Mutations in a minibinder against Golgi-associated plant pathogenesis-related protein 1

A tryptophan on a target helix was the landmark of the site studied on Golgi-associated plant pathogenesis-related protein 1 from Astrocoeniina. The site also took in histidines, lysines and several loops.

Target sequence: MEIHNVMLLFMAAGLTTTTASTMPFKDQCLYWHNYFRALHQVPPVTWSTDLQKEAEDWVKYLAENNKFHHSKKNPGNLYLSANKPKEYCTDAIQWFHSEEKFYDYSNPKYYKAAGHFTQVIWKNSREIGAAWAIRKDKRLVISIKYRTGGNVIGYFGKNVFPPTAALQGKEWTRLPKFTRCPSLMPTTPPDAVIAASERTMSNIVNFTGSLVLAVLIS

Starting 70-residue minibinder: MSEAQKRLLEKYKKKGNFPPDGYPPPRKPNGDEPYDDDEFEPMTLEELEAYVESLSDEEVEDLLERLDAA

A model of the two together, with the target as the first chain:
Amino acid sequence: MEIHNVMLLFMAAGLTTTTASTMPFKDQCLYWHNYFRALHQVPPVTWSTDLQKEAEDWVKYLAENNKFHHSKKNPGNLYLSANKPKEYCTDAIQWFHSEEKFYDYSNPKYYKAAGHFTQVIWKNSREIGAAWAIRKDKRLVISIKYRTGGNVIGYFGKNVFPPTAALQGKEWTRLPKFTRCPSLMPTTPPDAVIAASERTMSNIVNFTGSLVLAVLIS
Amino acid sequence: MSEAQKRLLEKYKKKGNFPPDGYPPPRKPNGDEPYDDDEFEPMTLEELEAYVESLSDEEVEDLLERLDAA
């Protein structure tokens, strides 16, 4: 196997340029969930094809009927683009996390304006599946389904945590809106999270390391 | 409050549902069943004003476009 073939595959999977391909949708969803989850001291999520199928069915329904509302049994998170989106799941997850400013960690409870954020970082949610469709009005709709579903009344204090304690007394920098994924997936969260989440750190390293190693070995 | 923020606030006041559709309802304590959408109070006006004031210009324009499409 030639070295340049491995480098080409690696660049195509993670390259961010003015004309570069973006990460595949699934990888965008996993990367940004797990980036923010590590920042907030909770374990990473993994992908579920069953949840992906649920999300596919839901966005198909929404797109065919030009609608935007939650399914009743597993609401998850929904995103409706305002304009032509740049990166589908990247845009959605970064928007959801920007709701963190509406959550008061000293008073853990449901805050409607933070409901997407709290689901993204819900500790006990361990699996996701997501899908997108284009509605008749040309807007992107994204459904993200979670198992176990989050935002459970009475359990916010046990499932929603601030960015690491070392960042609480400092202005931690939120990602700018619509930040593209890096050309290489990070192997570690921001340094302040490492000490607070051994489980999350281990899962991130294993996932990223295994993927990169497999590409390089082939 | 910017002019764009004032427009967004006025659109939310007219709509009567704060914030826009797509916010997930919470789940009941056993975690099996979400609450119905109509079981939760909308934001108070004070909460809505604080919400709108905290939005960046980019966020405001994004939400205005979503509301205009509705």
């Amino acid at each position: 196997m030639e070295i340049h073939n491995v480098m080409l595959l690696f660049m195509a999977a993670g390259l961010t340029t003015t004309t570069a391909s973006t990460m595949p949708f699934k990888d965008q969803c996993l990367y940004w969930h797990n980036y923010f989850r590590a920042l907030h001291q909770v374990p990473p999520v993994t992908w579920s094809t069953d949840l992906q199928k649920e999300a596919e069915d839901w966005v198909k329904y929404l797109a065919e009927n030009n609608k935007f509302h939650h399914s009743k049994k597993n609401p998850g998170n929904l995103y409706l683009s305002a304009n032509k989106p740049k990166e589908y799941c990247t845009d959605a997850i970064q928007w959801f996390h920007s709701e963190e400013k509406f959550y008061d960690y000293s008073n853990p409870k449901y805050y409607k304006a933070a409901g997407h954020f709290t689901q993204v970082i819900w500790k006990n949610s361990r699996e996701i599946g997501a899908a997108w469709a284009i509605r008749k009005d040309k807007r992107l709709v994204i459904s993200i389904k979670y198992r176990t579903g989050g935002n459970v009344i009475g359990y916010f204090g046990k499932n929603v945590f601030p960015p690491t304690a070392a960042l609480q007394g400092k202005e931690w920098t939120r990602l700018p809106k619509f930040t593209r994924c890096p050309s290489l997936m990070p192997t570690t969260p921001p340094d302040a999270v490492i000490a607070a989440s051994e489980r999350t750190m281990s899962n991130i390293v294993n996932f990223t390391g295994s993927l990169v190693l497999a590409v390089l070995i082939s | 409050m910017s002019e764009a923020q004032k427009r967004l606030l006025e659109k939310y006041k007219k709509k009567g549902n704060f914030p826009p559709d797509g916010y997930p309802p919470p789940r009941k304590p056993n975690g099996d069943e979400p609450y119905d959408d109509d079981e939760f109070e909308p934001m108070t006006l004070e909460e809505l004003e604080a919400y709108v004031e905290s939005l960046s210009d980019e966020e405001v324009e994004d939400l205005l476009e979503r509301l205009d499409a509705a």

All structures and binding outcomes here were computed, and none was measured. The binder laid a proline-rich loop across target His70, His116 and Ile153, and its third helix against target Trp95. Each design mutated the template, meaning the best binder so far, and was compared with it. Mutations were kept only where stated.

Ser56 to Asn with Glu59 to Asn was predicted to bind worse. Ser56 had been peripheral, but Glu59, in the third helix, had rested on target Trp95 and formed salt bridges with Lys101 and Lys177. No reliable pose emerged, so the lost charge was only a plausible cause.

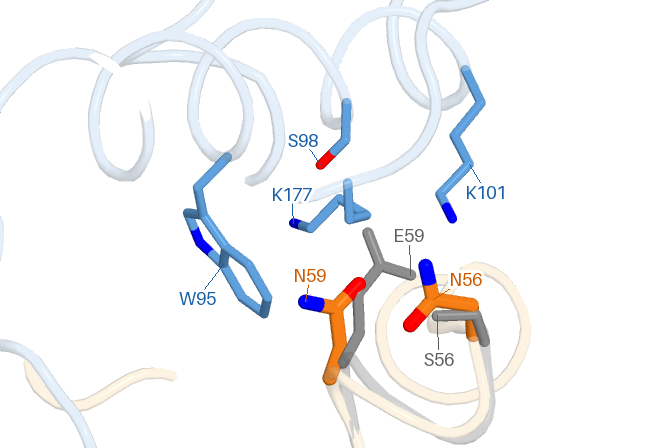
Glu59 to Asn and Ser56 to Asn laid onto the template pose, with old side chains gray, new ones orange, and target Trp95, Lys101 and Lys177 blue. Each close-up shows one of several predicted models, with close polar atoms joined by dashes; the description keeps to bonds found in a majority of the models.

Arg27 to Gln with Glu65 to Gln ranked lower. In the binder loop, Arg27 had hydrogen-bonded to target Asn74 and lain against Gly149 and Val152, while the Glu65 backbone had bonded to target Arg139. The mutant could not be placed with confidence.

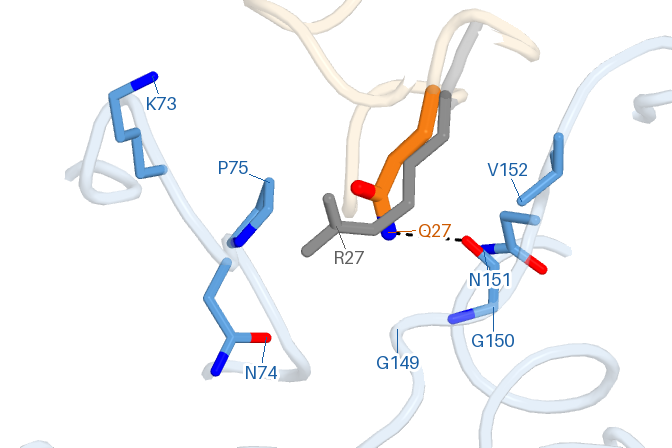
Arg27 to Gln near target Asn74, Gly149 and Val152.

Mutating Asp21 to Gln, Tyr23 to Ile and Tyr35 to Met left the ranking about level. Ile23 lost the tyrosine's hydrogen bond to target Glu99, and Met35 only grazed target Ile153. New backbone bonds from the loop to target His116 and Leu78 may have compensated.

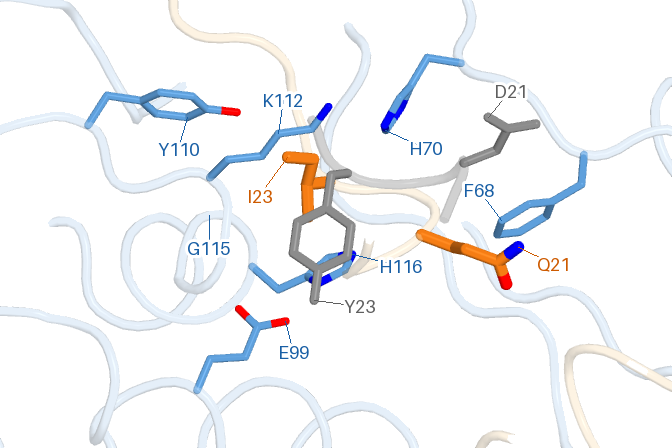
Tyr23 to Ile and Asp21 to Gln near target His70, Glu99 and His116.

Tyr23 to Gln with Pro42 to Lys was more likely to bind, by the model, and became the template. Gln23 kept the bond to target Glu99 and added others to His116 and the backbone of Ala113, Gly115 and His116. An amide both donates and accepts hydrogen bonds, which probably suited this polar pocket. Lys42 also gained a backbone bond to target Lys112, so the credit could not be assigned.

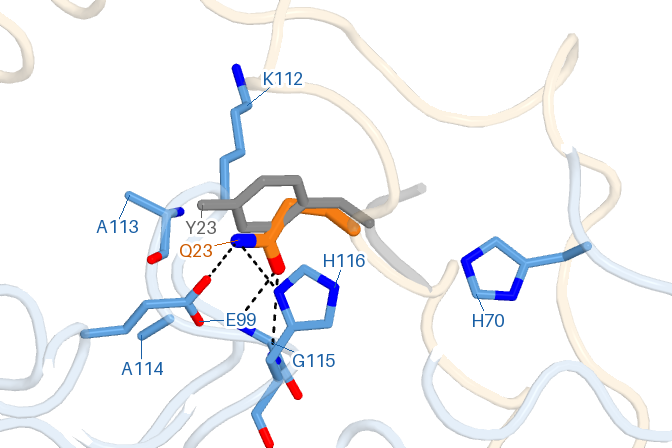
Tyr23 to Gln near target Glu99, Ala113, Gly115 and His116.

Glu41 to Gly with Ala70 to Ile ranked higher and was carried forward. Position 41 stayed marginal, but the terminal Ile70 settled against target Phe68 and Leu80, where alanine had made no lasting contact. This hydrophobic packing was the likelier source of the gain, which came despite a lost salt bridge between binder Asp62 and target Lys177.

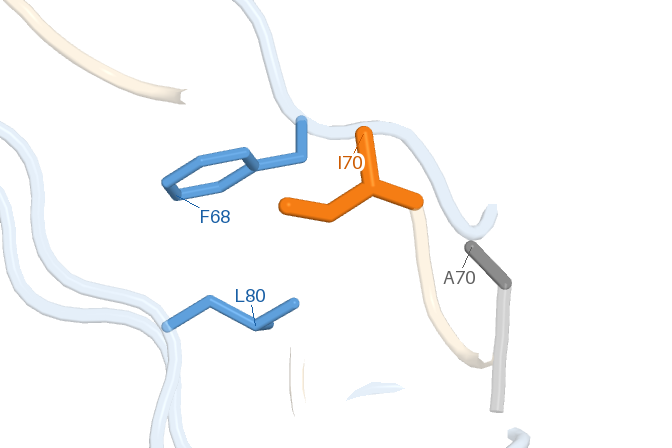
Ala70 to Ile near target Phe68 and Leu80, with the old binder laid onto the new pose.

With Arg27 to Glu and Asp62 to Glu, predicted binding was far worse, and no dependable pose remained. The first mutation reversed a charge beside target Asn74, and the second lengthened a side chain resting on target Trp95 and Phe178. Either could have been responsible.

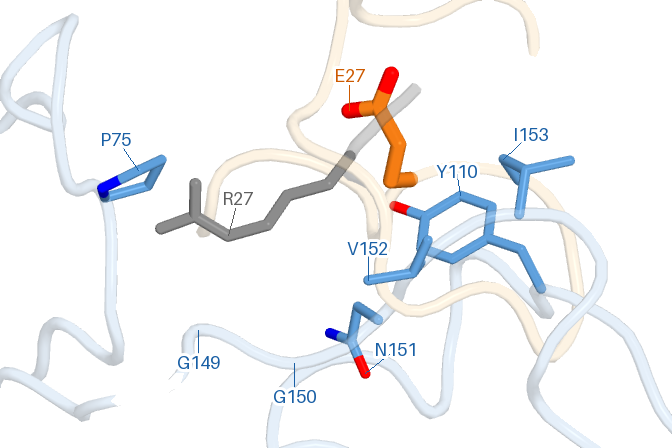
Arg27 to Glu laid onto the template pose, near target Gly149, Asn151 and Val152.

Pro34 to Asp with Glu65 to Asp ranked far lower. Pro34 had leaned on target Pro75, and Glu65 had reached target Ala82 and the Asn83 backbone. Lost loop rigidity or shorter reach may have mattered, but the new pose was too uncertain to tell.

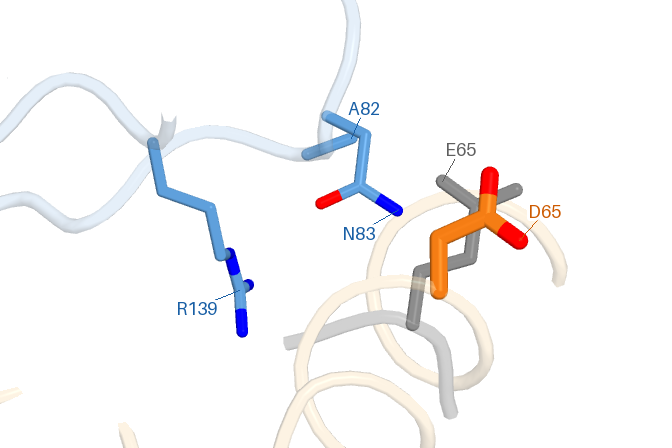
Glu65 to Asp near target Ala82, Asn83 and Arg139.

A design combining Gly22 to Ala, Gln23 to Tyr and Pro29 to Ala was far less likely to bind, by the model. Tyr23 filled the space by target Glu99 and His116 without the glutamine's hydrogen bonds, a likely cost. Ala29 loosened from target Ile153, and although Ala22 gained contact with target Phe68 and Leu78, binder Ile70 lost its hold on Phe68.

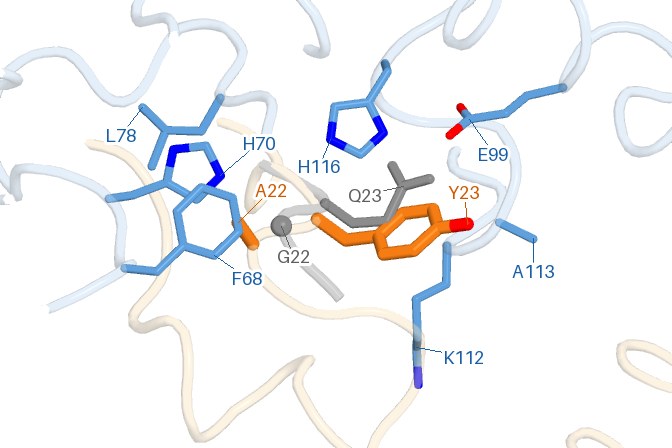
Gln23 to Tyr and Gly22 to Ala near target Phe68, Leu78, Glu99 and His116.

Glu59 to Asp with Ala69 to Gln was predicted to bind worse. The shorter acid stayed on target Trp95 but paired with Lys177 in place of Lys101. Gln69 lost the alanine's backbone bond to target Arg135 and its fit against Arg139, suggesting that a small residue sat better there.

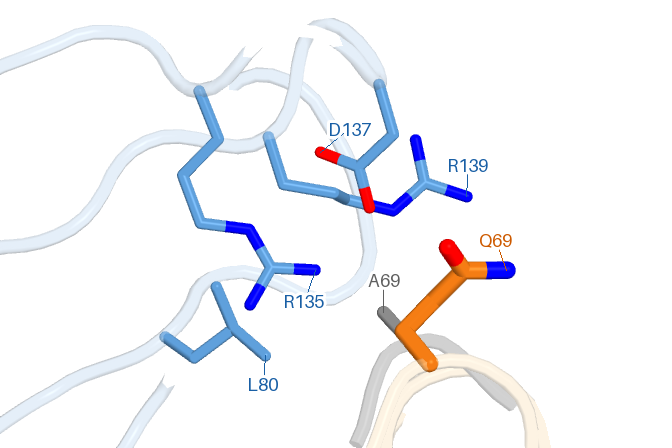
Ala69 to Gln near target Arg135, Asp137 and Arg139.

Phe18 to Lys, Asp21 to Pro and Ser54 to Ala together ranked far higher and gave the new template. In the second helix, Ala54 packed against target Phe102 and made a backbone bond to Lys101, both of which serine had only brushed. Lys18 and Pro21 made little contact, and binder Phe40 and Met43 lost some. Proline may have stiffened the loop, but the contacts did not explain so large a gain.

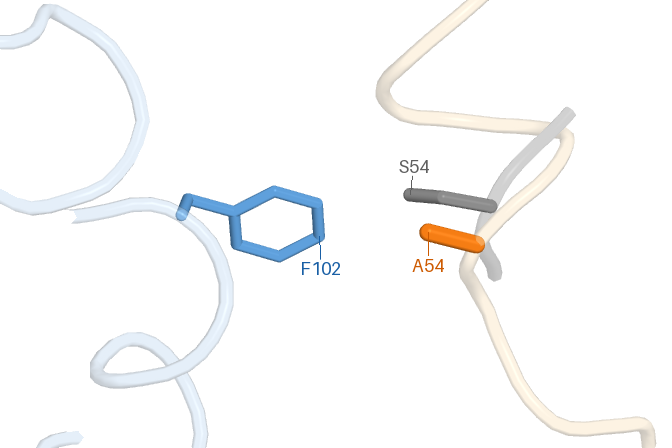
Ser54 to Ala beside target Phe102.

Arg27 to Glu with Arg66 to Tyr was predicted to bind far worse. Glu27 kept the backbone pairing with target Asn151 and Ile153 but lost the bond to Asn74. Arg66 had hydrogen-bonded to target Tyr79 and lain against Ala82 and Trp95, whereas Tyr66 met only target Leu80, which binder Ile70 no longer reached.

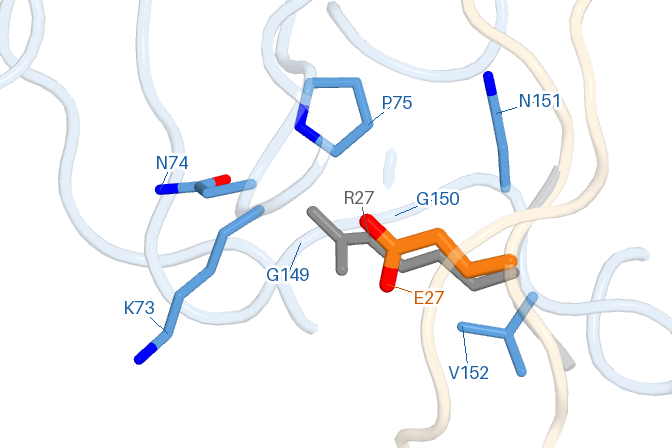
Arg27 to Glu near target Asn74, Gly149 and Asn151.

Pairing Arg27 to Gln with Arg66 to His lowered the ranking sharply. Gln27 exchanged target Asn74 for the Gly150 backbone, and His66 made no stable contact. Arginine's length and flat, charged end, which suits aromatic neighbours, were probably hard to replace at position 66.

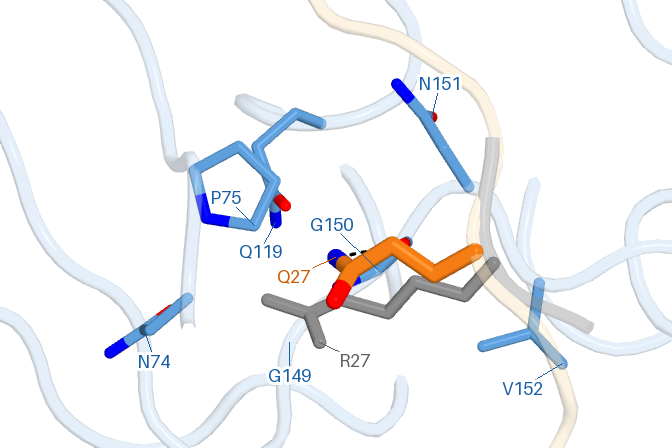
Arg27 to Gln near target Asn74, Pro75 and Gly150.

Gly22 to Ala with Ala54 to Ser was less likely to bind, by the model. Ala22 kept its backbone bonds and added packing on target Phe68 and Leu78, while binder residues 54 and 55 both left target Phe102. This pointed to a nonpolar preference at 54, although alanine may also have strained a loop shape open to glycine.

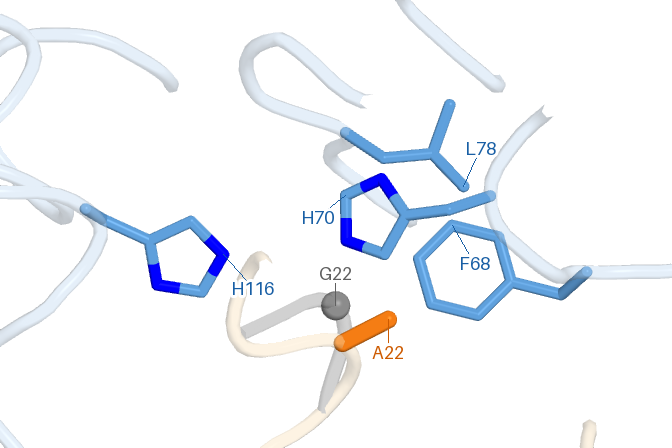
Gly22 to Ala near target Phe68, His70, Leu78 and His116.

Pro24 to Trp, Arg66 to Thr and Ala69 to Glu ranked far lower, with no trustworthy pose. Pro24 had fitted against target Gly115 and His116, where tryptophan may have been too bulky. The other mutations altered helix residues that had met target Tyr79 and Arg139, leaving the cause open.

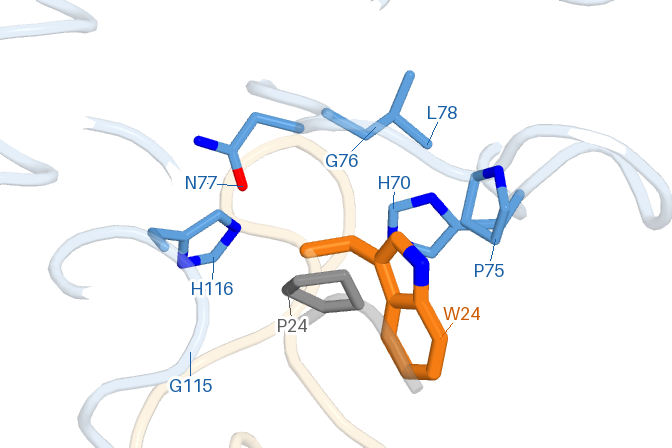
Pro24 to Trp laid onto the template pose, near target His70, Gly115 and His116.

For Pro21 to Met with Glu65 to Lys, the model predicted far worse binding. Met21 gained contact with target Phe68, but Lys65 lost target Ala82 and Arg139, and binder Glu59, Asp62 and Ile70 each lost packing. A positive charge near target Arg139 may have unsettled the helix.

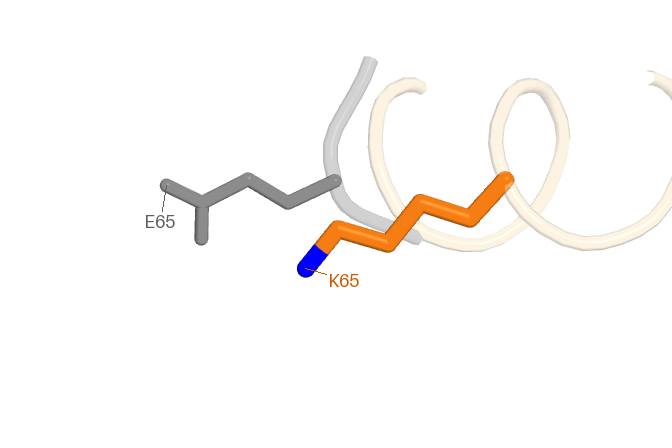
Glu65 to Lys, with the old binder laid onto the new pose.

Asp32 to Leu, Glu65 to Asp and Arg66 to Asp made binding far less likely, by the model. Leu32 merely skimmed target Lys73, and neither new aspartate held the target, plausibly because both were too short. Contacts with target Tyr79 and Arg139 went, as did the distant bond from binder Gln23 to the target His116 backbone.

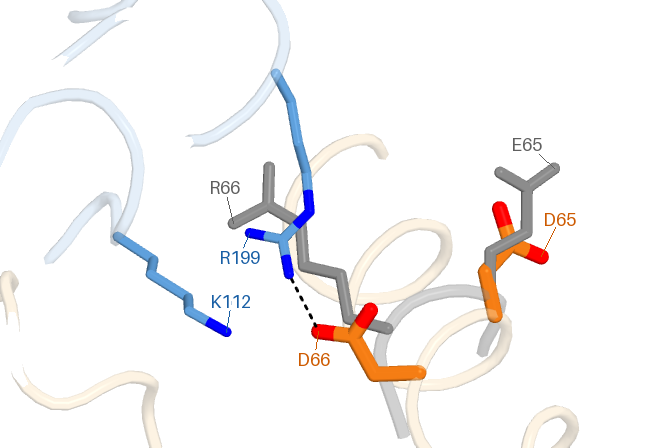
Arg66 to Asp and Glu65 to Asp with target Lys112 and Arg199, the old binder laid onto the new pose.

Pro20 to Asp with Pro26 to Met ranked far lower. Met26 preserved the packing on target Tyr110 and Ile153. Asp20, however, traded contact with target Ala113 for a place near Glu99, so repulsion between the acids was a likely cause, perhaps alongside a looser loop.

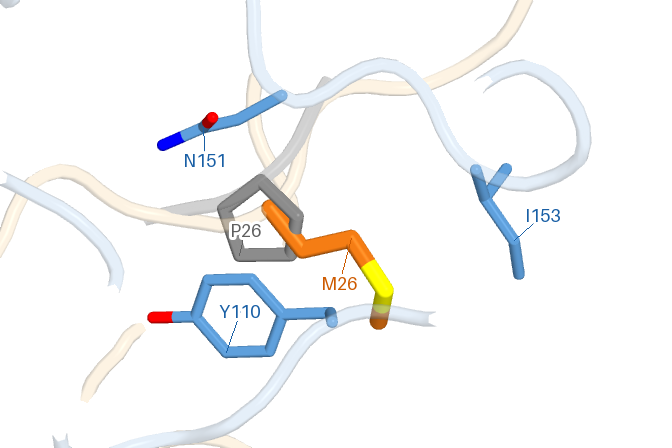
Pro26 to Met near target Tyr110, Asn151 and Ile153.

Gln23 to Phe with Asp62 to Glu was predicted to bind far worse. The pose shifted, neither new residue kept a lasting contact, and binder Arg66 lost its bond to target Tyr79. Phenylalanine could not supply the glutamine's side-chain hydrogen bonds, and the longer acid may have fitted poorly against target Ala82 and Trp95.

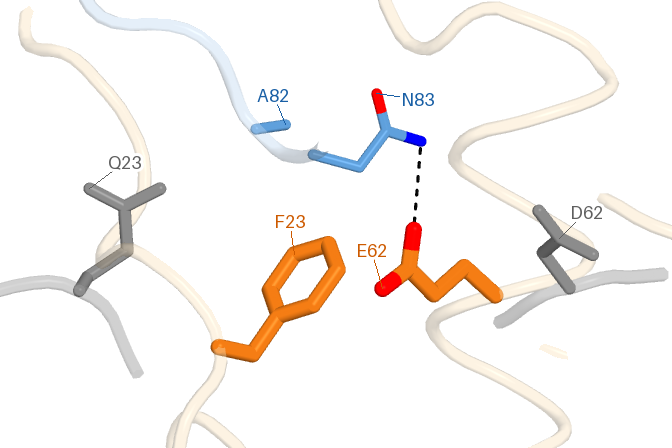
Gln23 to Phe and Asp62 to Glu with target Ala82 and Asn83, the old binder laid onto the new pose.

The best design carried Phe18 to Lys, Asp21 to Pro, Tyr23 to Gln, Glu41 to Gly, Pro42 to Lys, Ser54 to Ala and Ala70 to Ile. It ranked far higher than the start, and its interface was predicted with confidence.

Final sequence: MSEAQKRLLEKYKKKGNKPPPGQPPPRKPNGDEPYDDDEFGKMTLEELEAYVEALSDEEVEDLLERLDAI

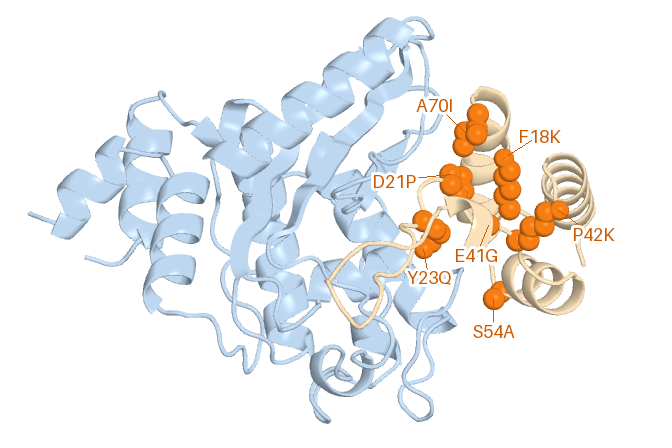
The final complex, with the target pale blue, the binder pale orange and side chains that differ from the start as orange spheres.

The predictions favored a binder anchored by both its loop and its third helix, although no mutation was tested alone and each preference was an inference. In the loop, they favored Gly22 and the surrounding prolines, a hydrogen-bonding amide at 23 for target Glu99 and His116, and arginine at 27 for target Asn74. In the helix, they favored Glu59 facing target Lys101 and Lys177, Asp62 and Glu65 by target Ala82, Arg66 against target Tyr79 and Trp95, and a small residue at 69. Nonpolar side chains suited position 54, on target Phe102, and position 70, on target Phe68 and Leu80. The predictions disfavored designs that replaced either arginine, changed the length or charge of those helix acids, put an aromatic ring in place of Gln23 or Pro24, or brought an acid near target Glu99.